# Sequence changes in a nanobody designed against acetolactate synthase isozyme 1 small subunit

Target, acetolactate synthase isozyme 1 small subunit: MQKQHDNVILELTVRNHPGVMTHVCGLFARRAFNVEGILCLPIQGSEHSRIWLLVNDDQRLEQMMAQIDKLEDVTNVARNQSDPTMFNKIAVFFE

Starting nanobody (numbered sequentially, not by an antibody scheme): QVQLQESGGGLVQAGGSLRLSCAASGNTFDTYLMGWYRQAPGKEREFVAAILYDGRTKYADSVKGRFTISRDNAKNTVYLQMNSLKPEDTAVYYCASILSDYWGQGTQVTVSS

Structure prediction before any mutation:
Amino acid sequence: MQKQHDNVILELTVRNHPGVMTHVCGLFARRAFNVEGILCLPIQGSEHSRIWLLVNDDQRLEQMMAQIDKLEDVTNVARNQSDPTMFNKIAVFFE
Amino acid sequence: QVQLQESGGGLVQAGGSLRLSCAASGNTFDTYLMGWYRQAPGKEREFVAAILYDGRTKYADSVKGRFTISRDNAKNTVYLQMNSLKPEDTAVYYCASILSDYWGQGTQVTVSS
Repeated sequence: MQKQHDNVILELTVRNHPGVMTHVCGLFARRAFNVEGILCLPIQGSEHSRIWLLVNDDQRLEQMMAQIDKLEDVTNVARNQSDPTMFNKIAVFFE
Repeated sequence: QVQLQESGGGLVQAGGSLRLSCAASGNTFDTYLMGWYRQAPGKEREFVAAILYDGRTKYADSVKGRFTISRDNAKNTVYLQMNSLKPEDTAVYYCASILSDYWGQGTQVTVSS
């Protein structure tokens, strides 16, 4: 379901604490910024997890990344480090 | 970064069975979505089966009911049990780390009539 805008993958490294996902998603919700997909996986041998967020390439994205980076449990925020089609590859299991 | 090593290929009579193994190295993302693909001479590589880290599976229509993909996350290994083999299943079978786009070297499966 491709839109007129290109999608971007944000990659977050977060501590494995209760509520971290709620805080991350809450930032997007408060700004009416839709999240099209989320994948959260533990980092083996670590107290951290990696989160991939599929979002639209929106002019607010740089500000969103800065706000995410300020969250206590977020230790890193990056974009464009993953294959942008990764969510399409996973979606085959929900068809 | 990730290494994939297939084994278990060989020559088998039609109606027989083979079990392929794929030993993987890599982090959880690299092995989150694993699959088997195959390529017969003169044809394009085609999807056979895939498995998510939590065990959910997907199969090509041509192999449903005959092939079973499974995984052992403790051993980081993916399996393809191939039953009721047909000559048209003859191909090189490739293990793939689908999200990271890594591929094994392939293992030959030949099904004789």

Every structure and binding outcome described here is a computational prediction, not a measurement.

Round 1. Consider L99I, in the binder's CDR3: it is predicted to hurt binding. The leucine rests against target M86, K89 and I90, whereas the variant cannot be placed reliably on the target. Isoleucine is similarly hydrophobic but branches nearer the backbone, which suggests that shape matters here. The starting design remains the parent sequence.

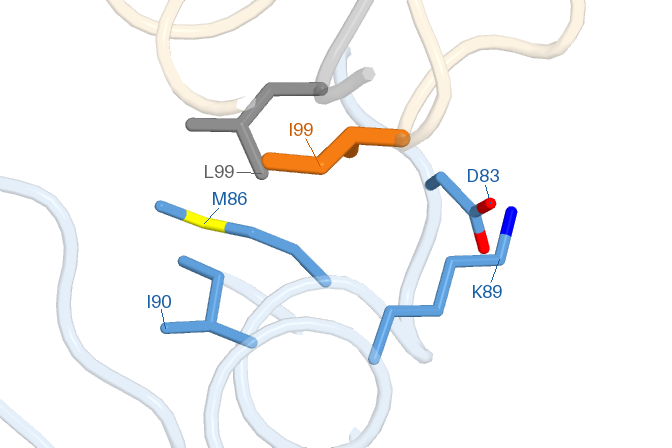
L99I near target D83, M86, K89 and I90, with the old side chain gray, the new one orange and target residues blue. In every panel, a dashed line is a polar contact in that particular model; the text goes by what most predictions agree on, which may be fewer bonds.

Round 2. The L33K variant, changed in CDR1, is expected to bind less tightly than the parent sequence. Binder L33 touches target K89 and F93, and no dependable pose emerges with lysine. A positive charge probably fits poorly beside an aromatic ring and another lysine. The change is discarded.

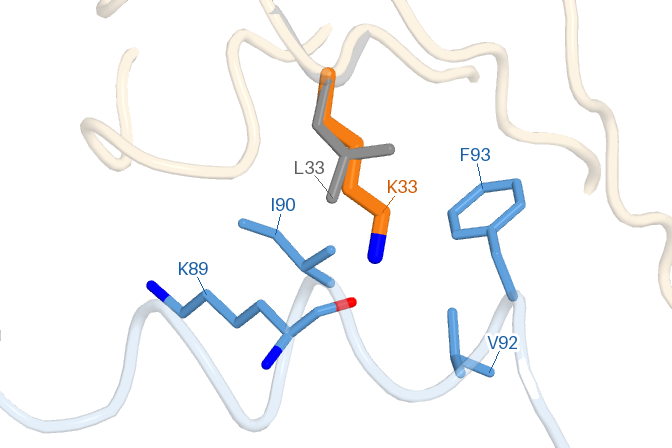
L33K overlaid on the parent pose, with target K89, I90, V92 and F93.

Round 3. For L52F and R56H in CDR2 with I98V in CDR3, predicted affinity declines. In the parent, binder L52 meets target F93, binder R56 meets target F94, and binder I98 grazes target K89. The variant's placement is uncertain and the changes cannot be judged separately, so the parent sequence stands.

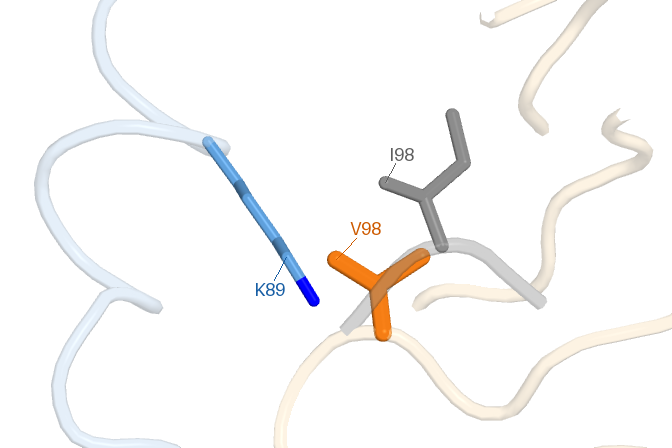
I98V beside target K89.

Round 4. F29Y and L33F in CDR1 with D101S in CDR3 amount to a predicted upgrade in binding, and all are kept. The pose shifts. Binder residue 29 trades target L41 and M86 for I43 and R50 while keeping W52, and binder F33 lies against target I90 and F93, a hydrophobic surface suited to a ring. Binder D101 has no steady partner, whereas S101 hydrogen-bonds to target D83, which an aspartate would tend to repel.

Elsewhere, binder Y32 gains hydrogen bonds to the target backbone at P42 and Q44, and binder L99 replaces it against target L39. Binder T28 and R56 lose target L41 and F94, respectively. No single change can be credited.

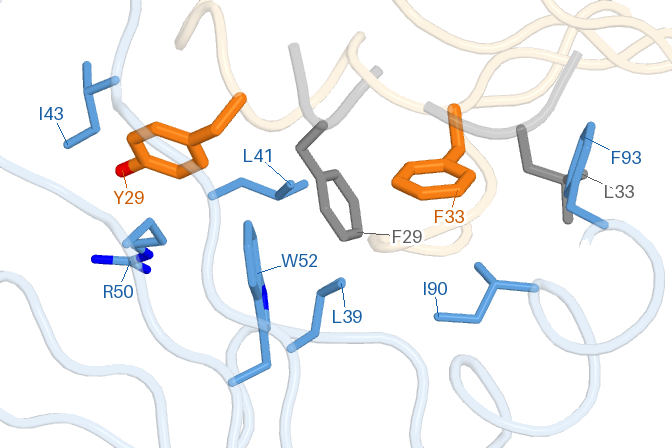
F29Y and L33F with target L39, L41, I43, R50, W52, I90 and F93.

Round 5. With L52F, T57P and K58A in CDR2 and S100Y in CDR3, the binder is predicted to outperform the parent sequence, and replaces it. Binder S100 only skims target Q81, S82 and D83, but the longer tyrosine lies against target E11, Q81 and S82 and hydrogen-bonds to E11, R50 and W52. Binder F52 reaches target L41 as well as F93, while binder positions 57 and 58 keep their contacts.

Binder F47, in the framework, now meets target V92, binder S101 bonds to target K89, and binder Y29 leaves target W52. The new tyrosine is a plausible contributor, though it is not tested alone.

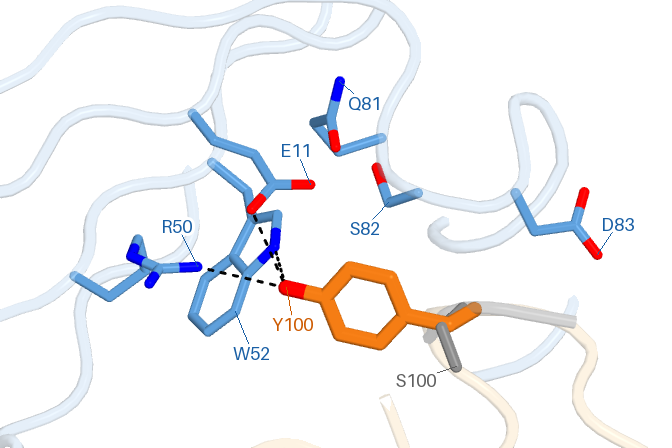
S100Y with target E11, R50, W52, Q81, S82 and D83.

Round 6. Next is Y53L, in CDR2, which helps modelled binding and is carried forward. The tyrosine hardly reaches target Q44, whereas leucine settles against it, and binder Y32 gains contact with target W52. The smaller side chain may fit more easily beside this target loop.

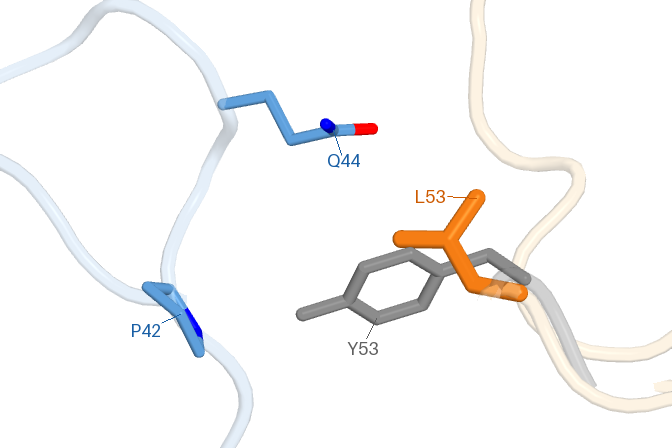
Y53L beside target P42 and Q44.

Round 7. The variant with Y32H in CDR1 and S101N in CDR3 is expected to bind less tightly than the parent sequence. Histidine keeps target L41 but loses target W52 and the hydrogen bond to the P42 backbone, presumably because it lacks tyrosine's reach. Binder N101 still bonds to target K89 but only touches D83. Either change could be responsible, and the pair is dropped.

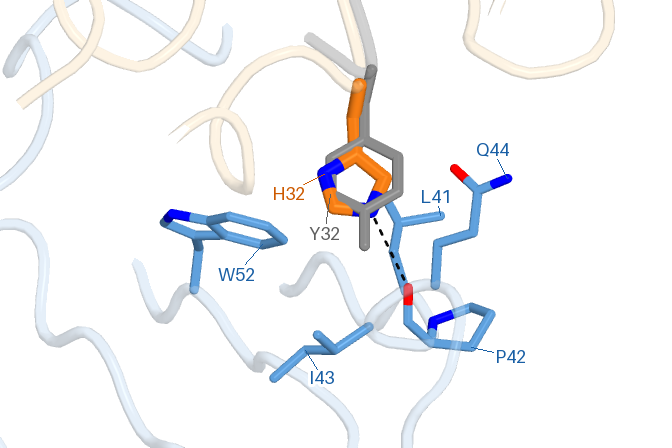
Y32H with target L41, P42, I43, Q44 and W52.

Round 8. For S101V alone, predicted affinity falls far below that of the parent sequence. Valine still touches target D83, but has no hydroxyl to make serine's hydrogen bonds to target D83 and K89. Binder Y100 also loses its bond to target E11, although binder Y29 gains target I43. This charged site appears to need a polar partner, and serine stays.

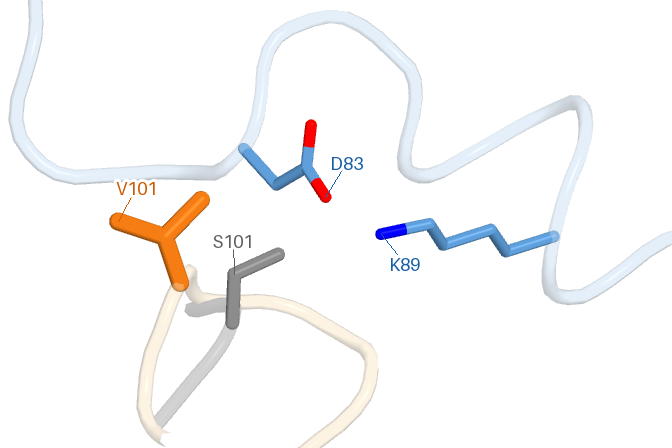
S101V beside target D83 and K89.

Round 9. Y32D in CDR1 with Y100G in CDR3 represents a large predicted downgrade and is discarded. In the parent, binder Y32 engages target L41, W52 and the P42 backbone, while binder Y100 bonds to target E11 and W52 and covers Q81 and S82. The variant has no reliable pose, plausibly because both rings and their hydroxyls are gone.

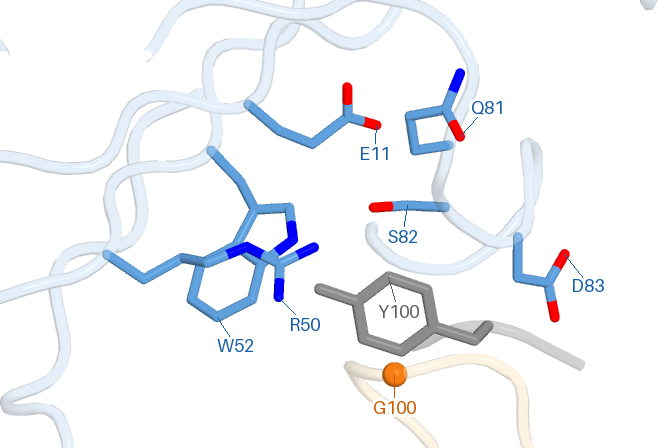
Y100G with target E11, R50, W52, Q81, S82 and D83.

Round 10. With L53R in CDR2 and S101E in CDR3, the binder is computed to underperform the parent sequence, which is retained. Arginine scarcely touches target Q44, and binder R56 loses target F93. Glutamate gives up serine's hydrogen bonds and brings a negative charge close to target D83. Repulsion and looser packing may both contribute.

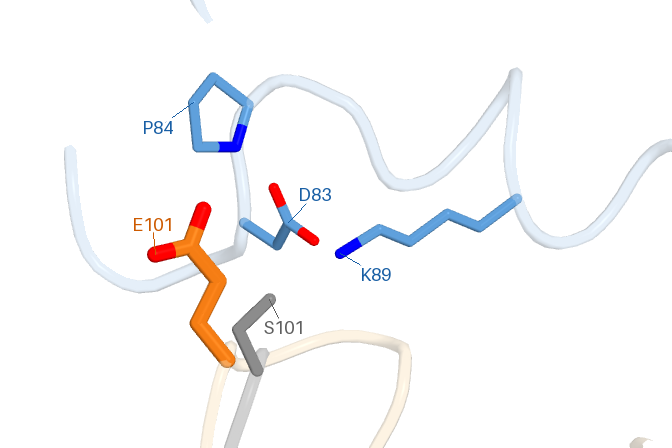
S101E with target D83, P84 and K89.

Round 11. Consider D30E in CDR1 with S101N in CDR3: together they are predicted to help binding, and both enter the parent sequence. Neither acid at binder position 30 contacts the target steadily. Binder N101 again keeps the hydrogen bond to target K89 and loses the one to D83. Binder Y29 takes over target W52 from binder Y32, which now rests on target Q44 and bonds to its backbone.

The changed residues' own contacts do not explain the gain. Since asparagine is tolerated here, Y32H becomes the likelier cause of the decline in round 7.

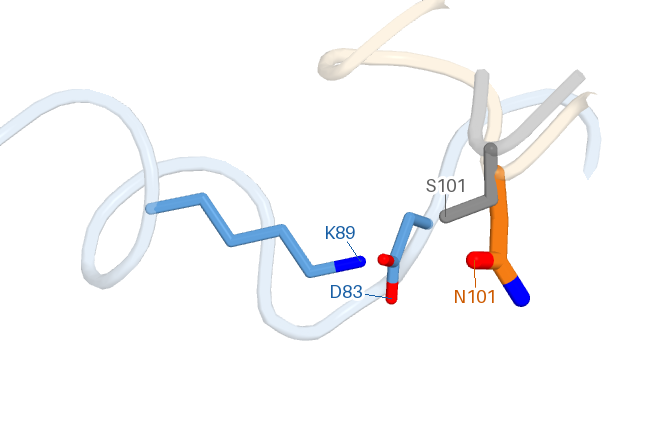
S101N beside target D83 and K89.

Round 12. The variant with F33Y in CDR1 and Y102R in CDR3 is expected to bind far less tightly than the parent sequence, and is dropped. Binder F33 sits among target L39, L41, I90 and F93, while binder Y102 only brushes target Q81. No trustworthy pose results. Burying a hydroxyl in that hydrophobic patch could be costly, but the arginine may also be responsible.

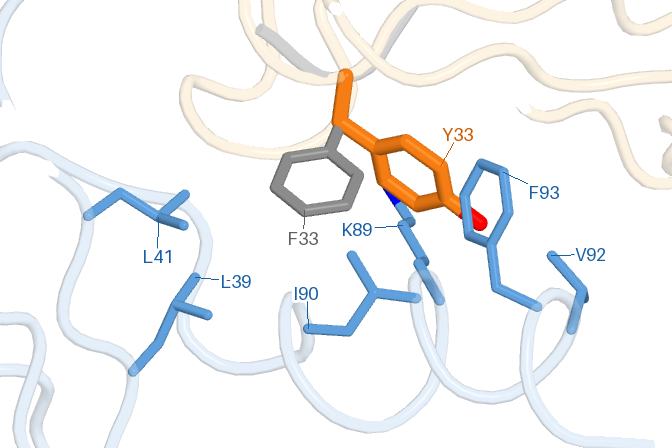
F33Y overlaid on the parent pose, with target L39, L41, K89, I90, V92 and F93.

Round 13. For F52T in CDR2 with L99W in CDR3, predicted affinity drops steeply, and neither is kept. Threonine retains target F93 but loses L41. Tryptophan preserves leucine's contacts with target W52 and M86 and its backbone bond to D83, and adds target L39, L41 and I90.

Binder Y32 moves its packing from target Q44 to W52, and the binder I98 backbone bonds to target K89. However, binder Y29 loses its bond to target R50, and binder A50 leaves target F93. The bulky ring may displace its neighbours, so added contacts need not mean a better fit.

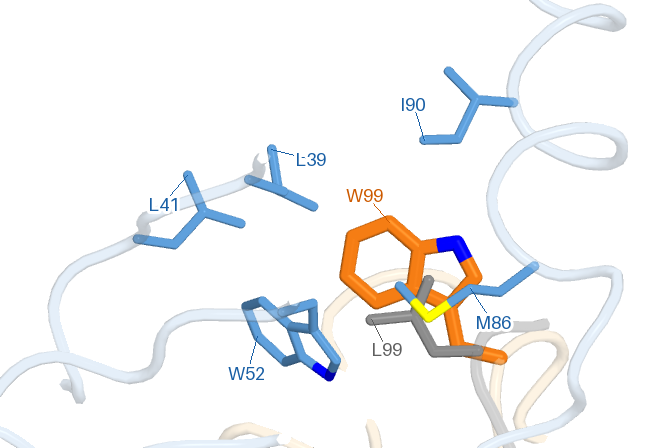
L99W with target L39, L41, W52, M86 and I90.

Round 14. I51L with F52A, both in CDR2, amounts to a modelled downgrade, leaving the parent sequence unchanged. Binder residue 51 only grazes target F93 in either form. Binder A52 keeps target F93 but loses L41, and binder L53 loses target Q44. Removal of the ring is the more plausible cause, although it is not isolated.

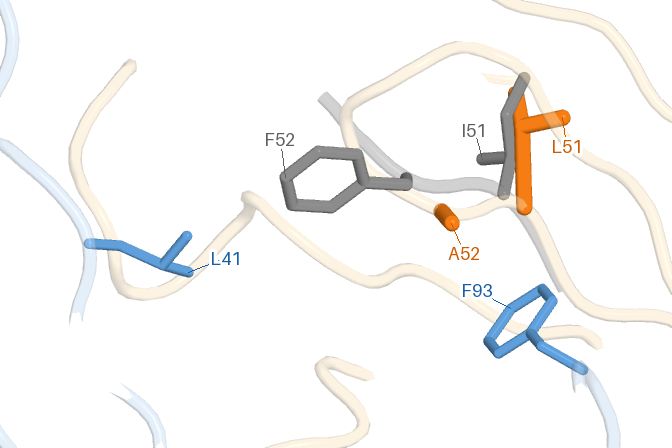
F52A and I51L with target L41 and F93.

Round 15. With Y29S and F33L in CDR1 and Y100G in CDR3, the binder is predicted to fall far short of the parent sequence, and is set aside. In the parent, binder Y29 lies against target I43, R50 and W52 and bonds to R50, binder F33 fills the hydrophobic patch, and binder Y100 bonds to target E11 and W52. Removing these rings together probably explains why no convincing pose remains.

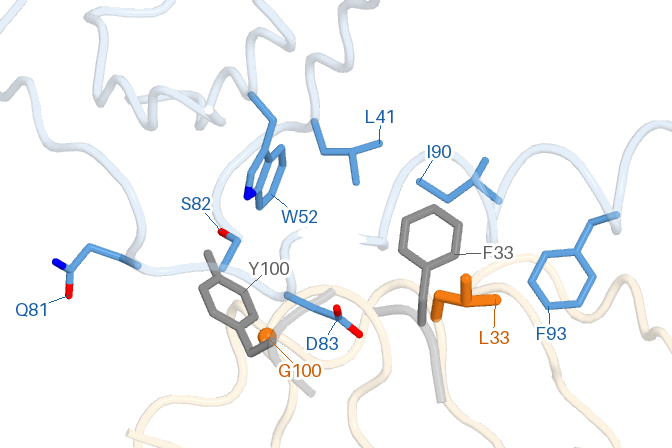
Y100G and F33L with target L41, W52, Q81, S82, D83, I90 and F93.

Round 16. Next are N27K and F33G in CDR1 with L99K in CDR3, which severely hurt predicted binding and are discarded. Binder N27 merely skims target Q44, but binder F33 covers the hydrophobic patch and binder L99 meets target W52 and M86. The variant cannot be positioned reliably. Glycine probably leaves a gap, and lysine would put charge against a nonpolar surface.

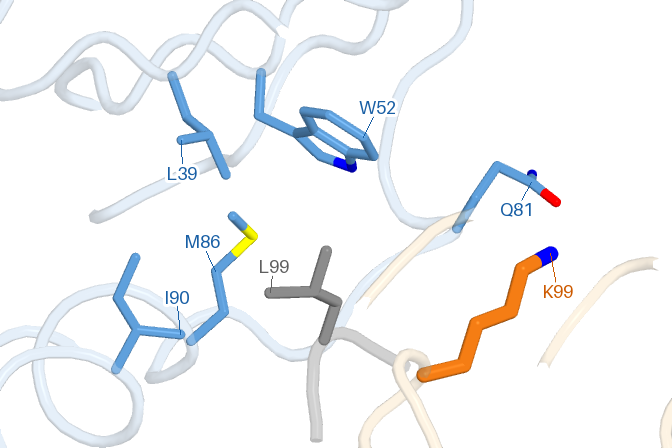
L99K overlaid on the parent pose, with target L39, W52, Q81, M86 and I90.

Round 17. The variant combining Y29S, F33L, I98S and Y100G is expected to bind far more weakly than the parent sequence, which stands. It repeats round 15 and also shortens binder I98, the CDR3 residue lying against target K89. The pose is again uncertain, and the effect of I98S cannot be separated from the loss of the rings.

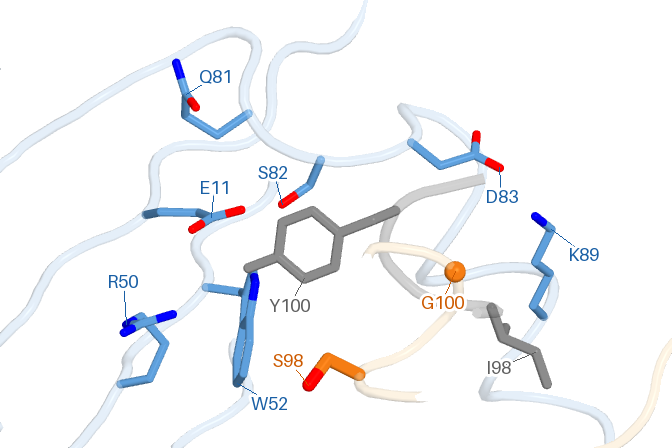
Y100G and I98S with target E11, R50, W52, Q81, S82, D83 and K89.

Round 18. For Y29V in CDR1 with I98F and Y100W in CDR3, predicted affinity declines sharply, and none is kept. No reliable pose is available, so the reasons are inferred. Valine cannot reproduce the bond from binder Y29 to target R50, phenylalanine may crowd target K89, and tryptophan may not match tyrosine's bonding to target E11 and W52.

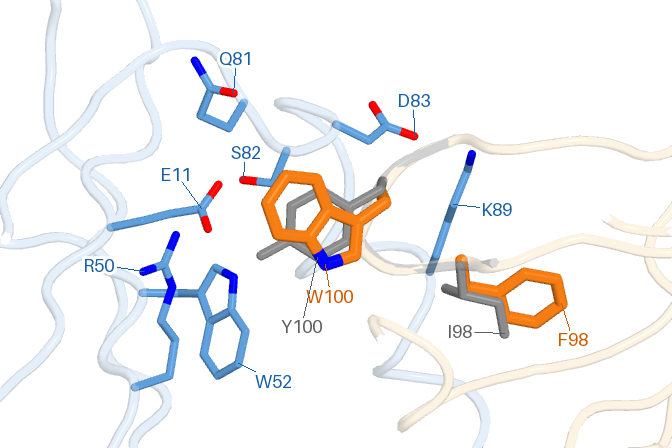
Y100W and I98F overlaid on the parent pose, with target E11, R50, W52, Q81, S82, D83 and K89.

The best design is that of round 11, which differs from the start by F29Y, D30E, L33F, L52F, Y53L, T57P, K58A, S100Y and D101N. It is predicted to bind far better than the starting nanobody, and its interface is modelled with confidence.

Final sequence: QVQLQESGGGLVQAGGSLRLSCAASGNTYETYFMGWYRQAPGKEREFVAAIFLDGRPAYADSVKGRFTISRDNAKNTVYLQMNSLKPEDTAVYYCASILYNYWGQGTQVTVSS

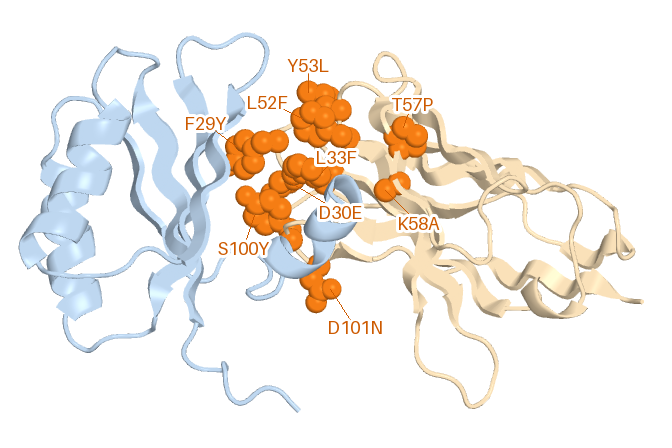
The final complex, with the target pale blue, the binder pale orange and side chains that differ from the start as orange spheres.

The predictions favor a hydrophobic centre with hydrogen bonds around it. In the centre, binder F33 covers target L39, L41, I90 and F93, binder F52 spans target L41 and F93, and binder L99 meets target W52 and M86. Around it they favor tyrosines at binder position 29 for target R50, at 32 for the target backbone at P42 and Q44, and at 100 for target E11 and W52. Leucine suits binder position 53 beside target Q44, and a neutral hydrogen-bonding residue, asparagine or serine, suits binder position 101 beside target D83 and K89.

Single changes to the binder argue against lysine at 33, isoleucine at 99 and valine at 101. Combined changes argue, less directly, against replacing the interface tyrosines, shrinking F33 or F52, adding a hydroxyl at 33, placing bulk or charge at 99, or putting an acid at 101.